Scientist: This site on bacterial lactoylglutathione lyase sets a proline-rich loop and exposed hydrophobic side chains among charges of both signs. How does a binder cover the greasy parts while accommodating the charges?

The target is: MEFLWATITVRNMEESLEFYQEIVGLSLNRRVQSNETTELAFLGDGQTQIELIHHSGRQAPETGKGISLGFAVEDLELMMERIKDKGLTMYDGPFAPNPHVRFFYVLDPNGLKIQFVERR

The starting minibinder, of 74 residues, is: NRWMRYLTDEEYNRLSPEEKEEYRREVVRYVVDFGRRLGQFTKEGAEKQIRFNLEGKEYADRVLKELEEYLRSQ

Predicted complex (target, then binder):
């Protein structure tokens, strides 16, 4: 069993591509016009990817409140400086419940919680 | 120190009254410093962080009171 990707239906493809490439730091793997009204983009070079789907002419569904996507960072304080430099604000946190993890959240352009996690 | 280990209730209860007070002050300083270094310090945010980090600890409310005292003394 392999975990292939998480799929996000996006409000705007270019806006979400910018966020996941420039803020999260994922590389664009492929981008394809699946049919006349549907565009796909796959982000990430690891075992698991982010899939973005845009449906032209349709409103994107509301993002689920009980889901977040976590990304590892080497230095949480530097990541927050990067977030601020890019004009974003912390959505929730910071939290440090034990000596092994520290993290905070931002929202992606679609309202999905994105968690940045420093581990040791 | 960028990393904090919170005591269990058993560990906390073995502390003297003076050690308990010193520990609570240390937790508050850690939480406030962490929020300030992340550029997101507010009283409400610090309270939320304490409730999250100390979830299930019997002494958590005493730490929240310590935060209020700390901020009032600033």
């Amino acid at each position: 069993m392999e975990f292939l990707w998480a799929t996000i239906t996006v409000r705007n493809m270019e806006e979400s591509l910018e966020f996941y490439q420039e803020i999260v730091g994922l590389s664009l793997n492929r981008r394809v016009q699946s049919n006349e009204t549907t565009e796909l983009a796959f982000l990430g070079d690891g075992q698991t990817q982010i899939e973005l789907i845009h449906h032209s002419g349709r409103q994107a569904p509301e993002t689920g409140k009980g889901i977040s996507l976590g990304f590892a960072v080497e230095d949480l304080e530097l990541m927050m400086e990067r977030i601020k430099d890019k004009g974003l604000t912390m959505y929730d946190g910071p939290f440090a419940p034990n000596p092994h993890v520290r993290f905070f959240y931002v929202l992606d352009p679609n309202g999905l919680k994105i968690q940045f996690v420093e581990r040791r | 120190n960028r990393w904090m280990r919170y005591l269990t209730d058993e560990e906390y209860n073995r502390l003297s009254p003076e050690e308990k007070e010193e520990y609570r002050r240390e937790v508050v300083r850690y939480v406030v410093d962490f929020g300030r270094r992340l550029g997101q310090f507010t009283k409400e945010g610090a309270e939320k962080q304490i409730r999250f980090n100390l979830e299930g600890k019997e002494y958590a409310d005493r730490v929240l009171k310590e935060l209020e005292e700390y901020l009032r003394s600033q």

Colleague: Each trial mutates the binder and is compared with the working design, the best so far. All structures and outcomes are computed from models of the interface rather than measured.

Scientist: Does methionine in place of Arg2 leave binding unchanged?

Colleague: No, predicted binding falls sharply. This loop arginine forms a salt bridge with target Glu118 and a backbone hydrogen bond with target Arg102, though it sits near that residue's positive charge. The variant cannot be placed reliably, and the old contacts alone don't establish why.

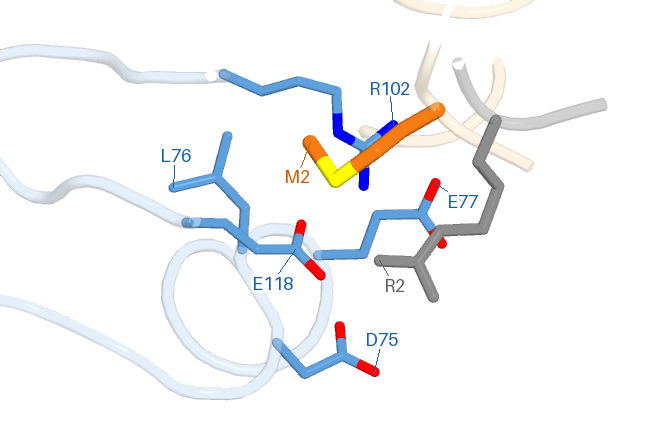
Methionine (orange) in place of Arg2 (gray) is overlaid on the earlier pose, with target residues including Arg102 and Glu118 in blue. Dashes in these pictures mark polar contacts in a single prediction; the text goes by what most predictions agree on, which may be fewer bonds.

Scientist: Would phenylalanine in place of Leu38 be preferred over the working design?

Colleague: No, the working design is predicted to bind better. From helix 2, leucine nestles against target Leu76, Glu77, Met80, Pro94 and Phe104, with a backbone hydrogen bond to Lys84. Phenylalanine reaches only the target's Glu77, Met80 and Glu81, suggesting that its ring cannot settle into the same hydrophobic patch.

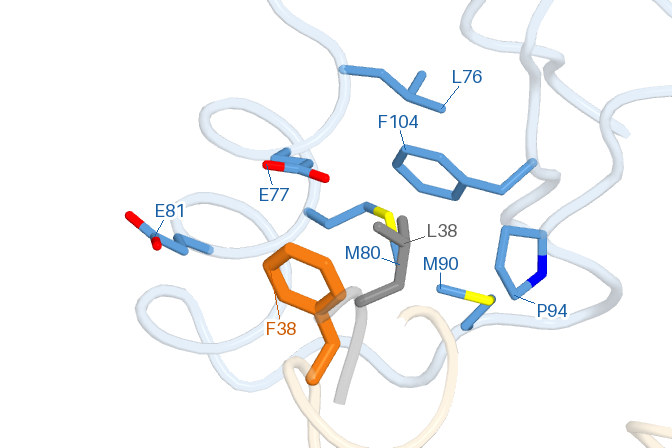
Phenylalanine in place of Leu38 appears with target Leu76, Met80, Glu81 and Pro94.

Scientist: Is lysine in place of Arg37, with isoleucine in place of Leu38, an improvement?

Colleague: No, a predicted regression. Arg37, also in helix 2, forms a salt bridge with target Glu77. Lysine keeps the charge and isoleucine the hydrophobicity, so shape may matter, but the variant's position is uncertain and neither mutation can be singled out.

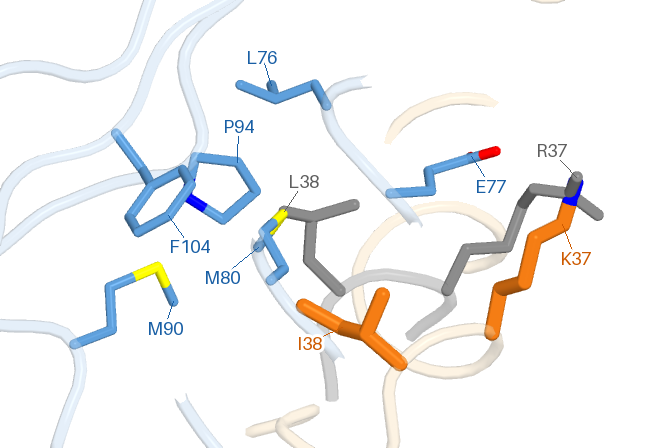
Lysine in place of Arg37 and isoleucine in place of Leu38 appear with target Leu76, Glu77 and Met80.

Scientist: Is binding the same with phenylalanine in place of Trp3 and methionine in place of Gln40?

Colleague: No, modelled binding goes down. Both are loop positions: Trp3 spreads across target Pro99, His100, Val101, Arg102, Glu118 and Arg120, while Gln40 touches target Met90. A smaller ring may cover less surface, but no dependable arrangement emerges, and methionine could contribute too.

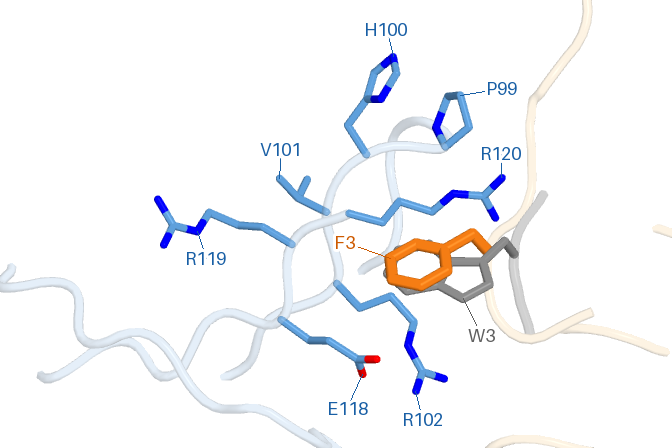
Phenylalanine in place of Trp3 appears with target Pro99, His100, Arg102 and Arg120.

Scientist: Would glutamate in place of Trp3 be the better choice for engaging the target?

Colleague: No, the working design is expected to bind far better. The variant has no convincing placement. Trading a broad aromatic ring for a small charged group probably removes much of the packing.

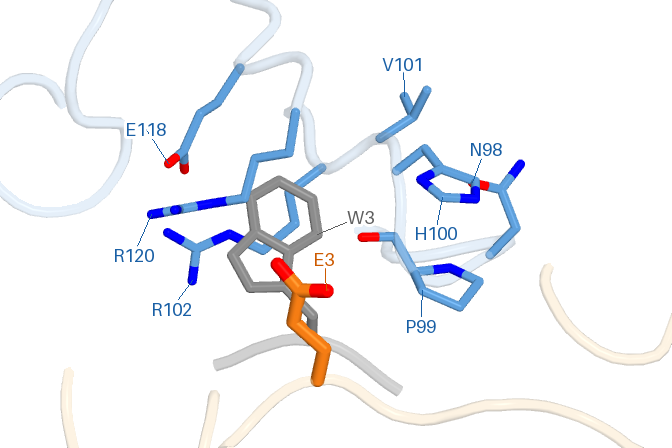
Glutamate in place of Trp3 appears with target Pro99, Arg102, Glu118 and Arg120.

Scientist: Does leucine in place of Asn53 improve binding?

Colleague: No, it is a large predicted regression. Asn53, in helix 3, lies against target Ala96 and Pro97 and hydrogen bonds to the Ala96 backbone. Leucine may be too bulky or nonpolar so near that backbone, though its own contacts remain uncertain.

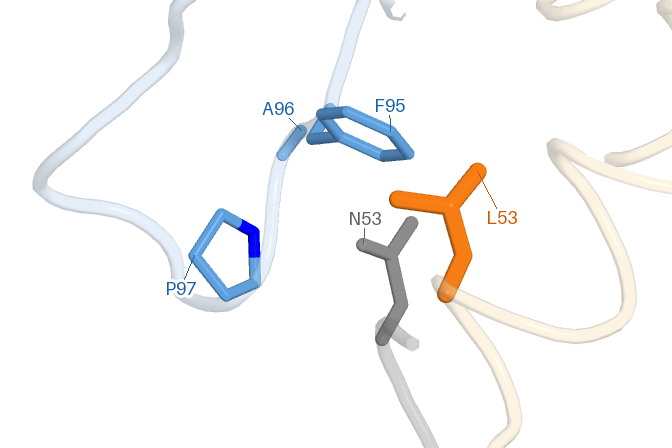
Leucine in place of Asn53 appears with target Phe95, Ala96 and Pro97.

Scientist: Do valine in place of Arg5 and tyrosine in place of Phe34 leave binding unchanged?

Colleague: No, computed binding drops steeply. Arg5, in a loop, touches target Pro99, while Phe34, in helix 2, sits among target Leu76, Pro94, Phe95, Ala96 and Arg102. Burying tyrosine's hydroxyl could be costly, and valine may lack reach. The model offers no reliable complex, and the effects cannot be separated.

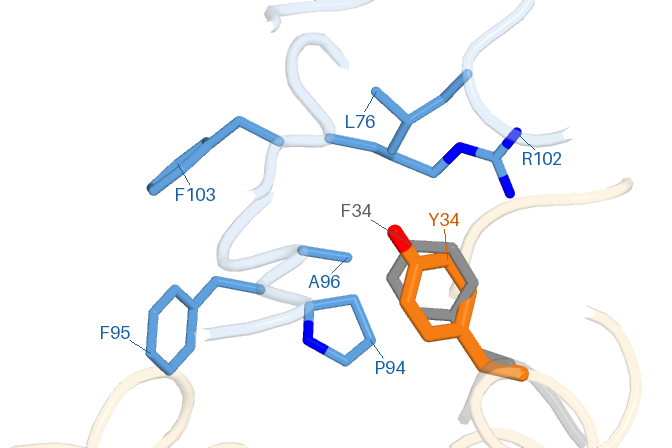
Tyrosine in place of Phe34 is overlaid on the earlier pose with target Leu76, Pro94 and Arg102.

Scientist: Would serine in place of Asn53 be preferred?

Colleague: Yes, it is predicted to bind better, and it joins the working design. Serine only grazes target Ala96 and Pro97. Asparagine's hydrogen bond disappears, as does the one between binder Arg2 and target Arg102. However, binder Gln49 gains a hydrogen bond to the target's Pro94 backbone and contact with Phe95. A smaller side chain may let helix 3 settle more comfortably.

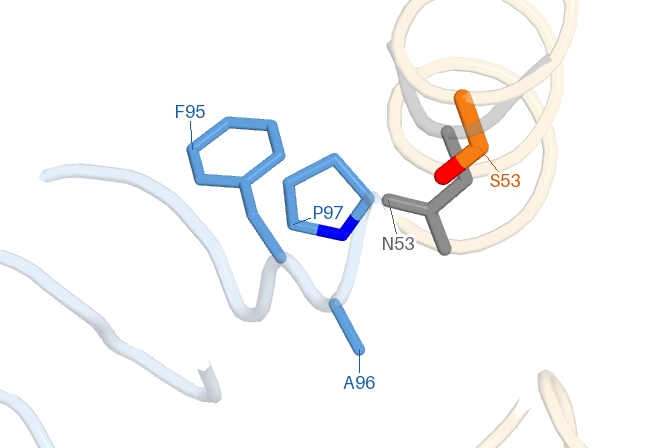
Serine in place of Asn53 appears with target Phe95, Ala96 and Pro97.

Scientist: Does histidine in place of Arg37 represent an improvement?

Colleague: No, a large regression in predicted binding. Histidine is shorter and usually neutral, so it probably cannot maintain the salt bridge to target Glu77. Where the variant sits is unresolved.

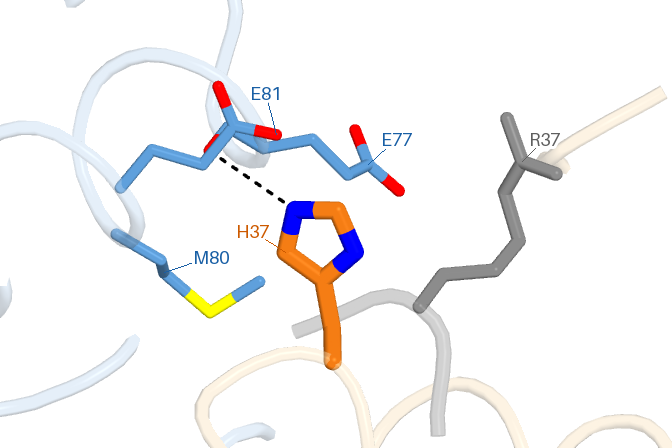
Histidine in place of Arg37 appears with target Glu77, Met80 and Glu81.

Scientist: Does binding stay the same with methionine in place of Gln49?

Colleague: No, it is predicted to fall a long way. Methionine lacks the amide that can link helix 3 to the target's Pro94 backbone. Losing that hydrogen bond is a plausible cause, although there is no trustworthy structure to confirm it.

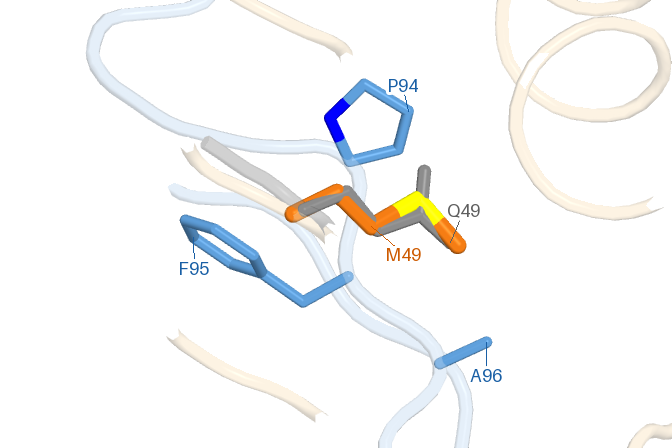
Methionine in place of Gln49 appears with target Pro94, Phe95 and Ala96.

Scientist: Would threonine in place of Tyr6, with methionine in place of Arg37, be favored?

Colleague: No, the working design is modelled to bind far better. The pair removes a loop aromatic resting on target Pro97 and the charge paired with target Glu77. Either loss could matter, and the variant finds no clear position.

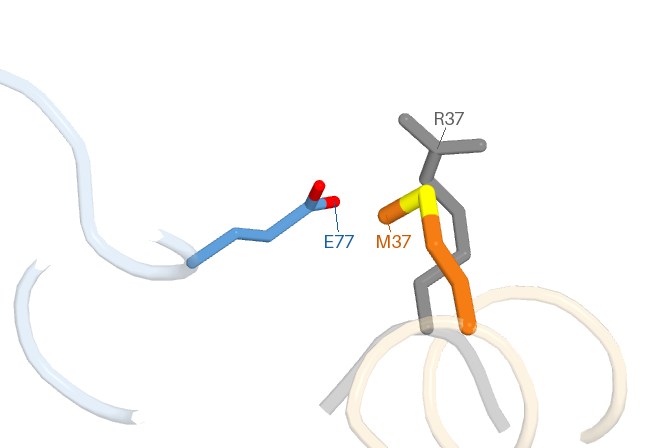
Methionine in place of Arg37 is overlaid on the earlier pose with target Glu77.

Scientist: Is glutamate in place of Arg2 an improvement?

Colleague: Yes, a large predicted improvement, and it is carried forward. Glutamate gives up the salt bridge to target Glu118 and merely brushes target Arg120. Meanwhile, binder Asn1 gains a backbone hydrogen bond with target Arg120, and binder Tyr30 hydrogen bonds to target Arg102. Relieving repulsion from Arg102 seems insufficient, since methionine also removes the positive charge. A negative charge near these target arginines may help the surrounding binder residues engage.

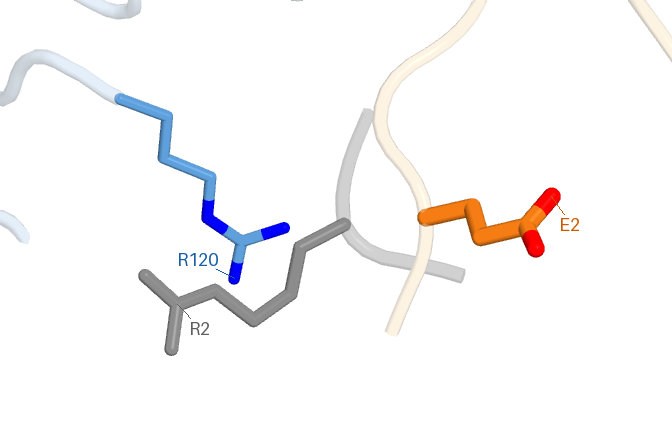
Glutamate in place of Arg2 appears with target Arg120, with the two binders superimposed.

Scientist: Does proline in place of Leu38 leave binding unchanged?

Colleague: No, predicted binding goes down greatly. Leucine here touches target Glu77, Met80 and Pro94 and makes a backbone hydrogen bond to Lys84, whereas proline retains only Met80. Binder Gln40 also loses target Met80 and Met90, and binder Lys48 loses target Phe95. Proline lacks a backbone amide hydrogen and may distort helix 2, spreading the disruption.

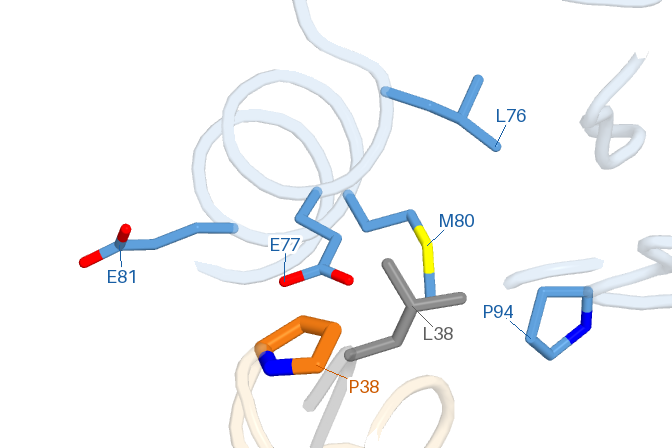
Proline in place of Leu38 appears with target Glu77, Met80 and Pro94.

Scientist: Would glutamate in place of Asn1, with valine in place of Tyr6, be preferred?

Colleague: No, the working design is expected to bind much better. Asn1, at the tip of the opening loop, meets target Arg120 through a backbone hydrogen bond, which glutamate could in principle keep. Valine may cover target Pro97 less well than a ring does. Without a credible placement, the cause stays open.

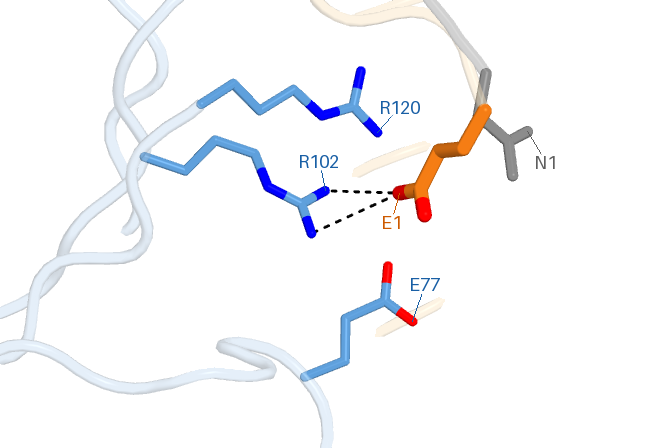
Glutamate in place of Asn1 appears with target Glu77, Arg102 and Arg120.

Scientist: Do threonine in place of Tyr6 and leucine in place of Phe52 improve binding?

Colleague: No, they give a large computed regression. Phe52, in helix 3, lies against target Phe95, Pro97 and Phe103, and binder Tyr6 meets the same proline. Aromatic faces stack well on proline, so losing both rings may be costly. The variant's geometry is uncertain, as is each mutation's share.

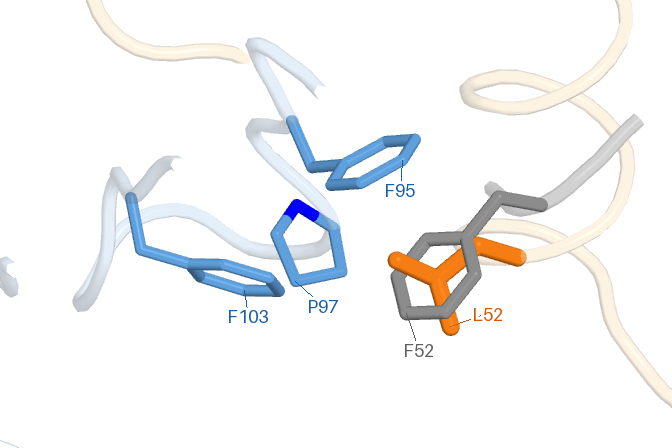
Leucine in place of Phe52 appears with target Phe95, Pro97 and Phe103.

Scientist: Is binding unchanged with lysine in place of Arg5 and valine in place of Gln40?

Colleague: No, predicted binding goes up, and both mutations are kept. Lysine preserves the contact with target Pro99. Where glutamine touches target Met80, Lys84 and Met90, valine touches Met80, Met90 and Pro94, and binder Leu38 regains target Leu76. A compact nonpolar side chain plausibly suits this patch, but the gain belongs to the pair.

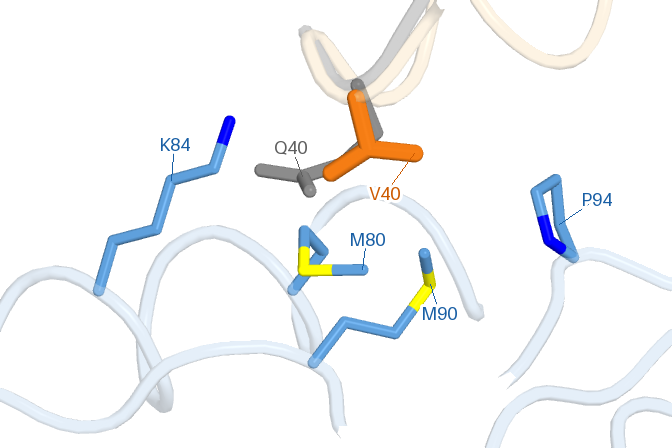
Valine in place of Gln40 appears with target Met80, Lys84, Met90 and Pro94.

Scientist: Which design ranks best overall?

Colleague: The one carrying Glu2, Lys5, Val40 and Ser53. It is predicted to bind far better than the start, and its interface is modelled with confidence.

Its sequence is: NEWMKYLTDEEYNRLSPEEKEEYRREVVRYVVDFGRRLGVFTKEGAEKQIRFSLEGKEYADRVLKELEEYLRSQ

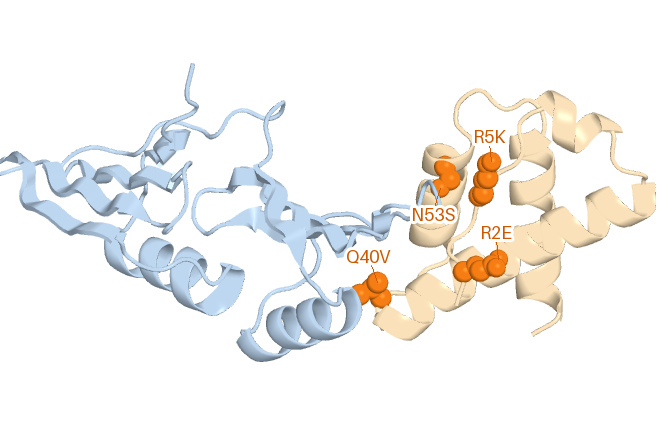
The whole final complex shows the target in pale blue and the binder in pale orange, with side chains that differ from the start as orange spheres.

Scientist: What does this target want from a binder?

Colleague: The predictions favor aromatic rings along the target's proline-rich loop: binder Trp3 by target Pro99, binder Phe34 by target Pro94, and binder Tyr6 and Phe52 by target Pro97. Of these, only Trp3 is varied alone. They also favor leucine at binder position 38 against the target's helix, with valine at 40 and lysine at 5 supported as a pair.

For the binder's polar positions, they favor arginine at 37 to pair with target Glu77, glutamine at 49 to hydrogen bond to the target loop's backbone, a small serine at 53, and glutamate at 2 near the target's arginines. They argue against methionine at 2 or 49, histidine at 37, leucine at 53, phenylalanine or proline at 38, and stripping away the aromatic rings.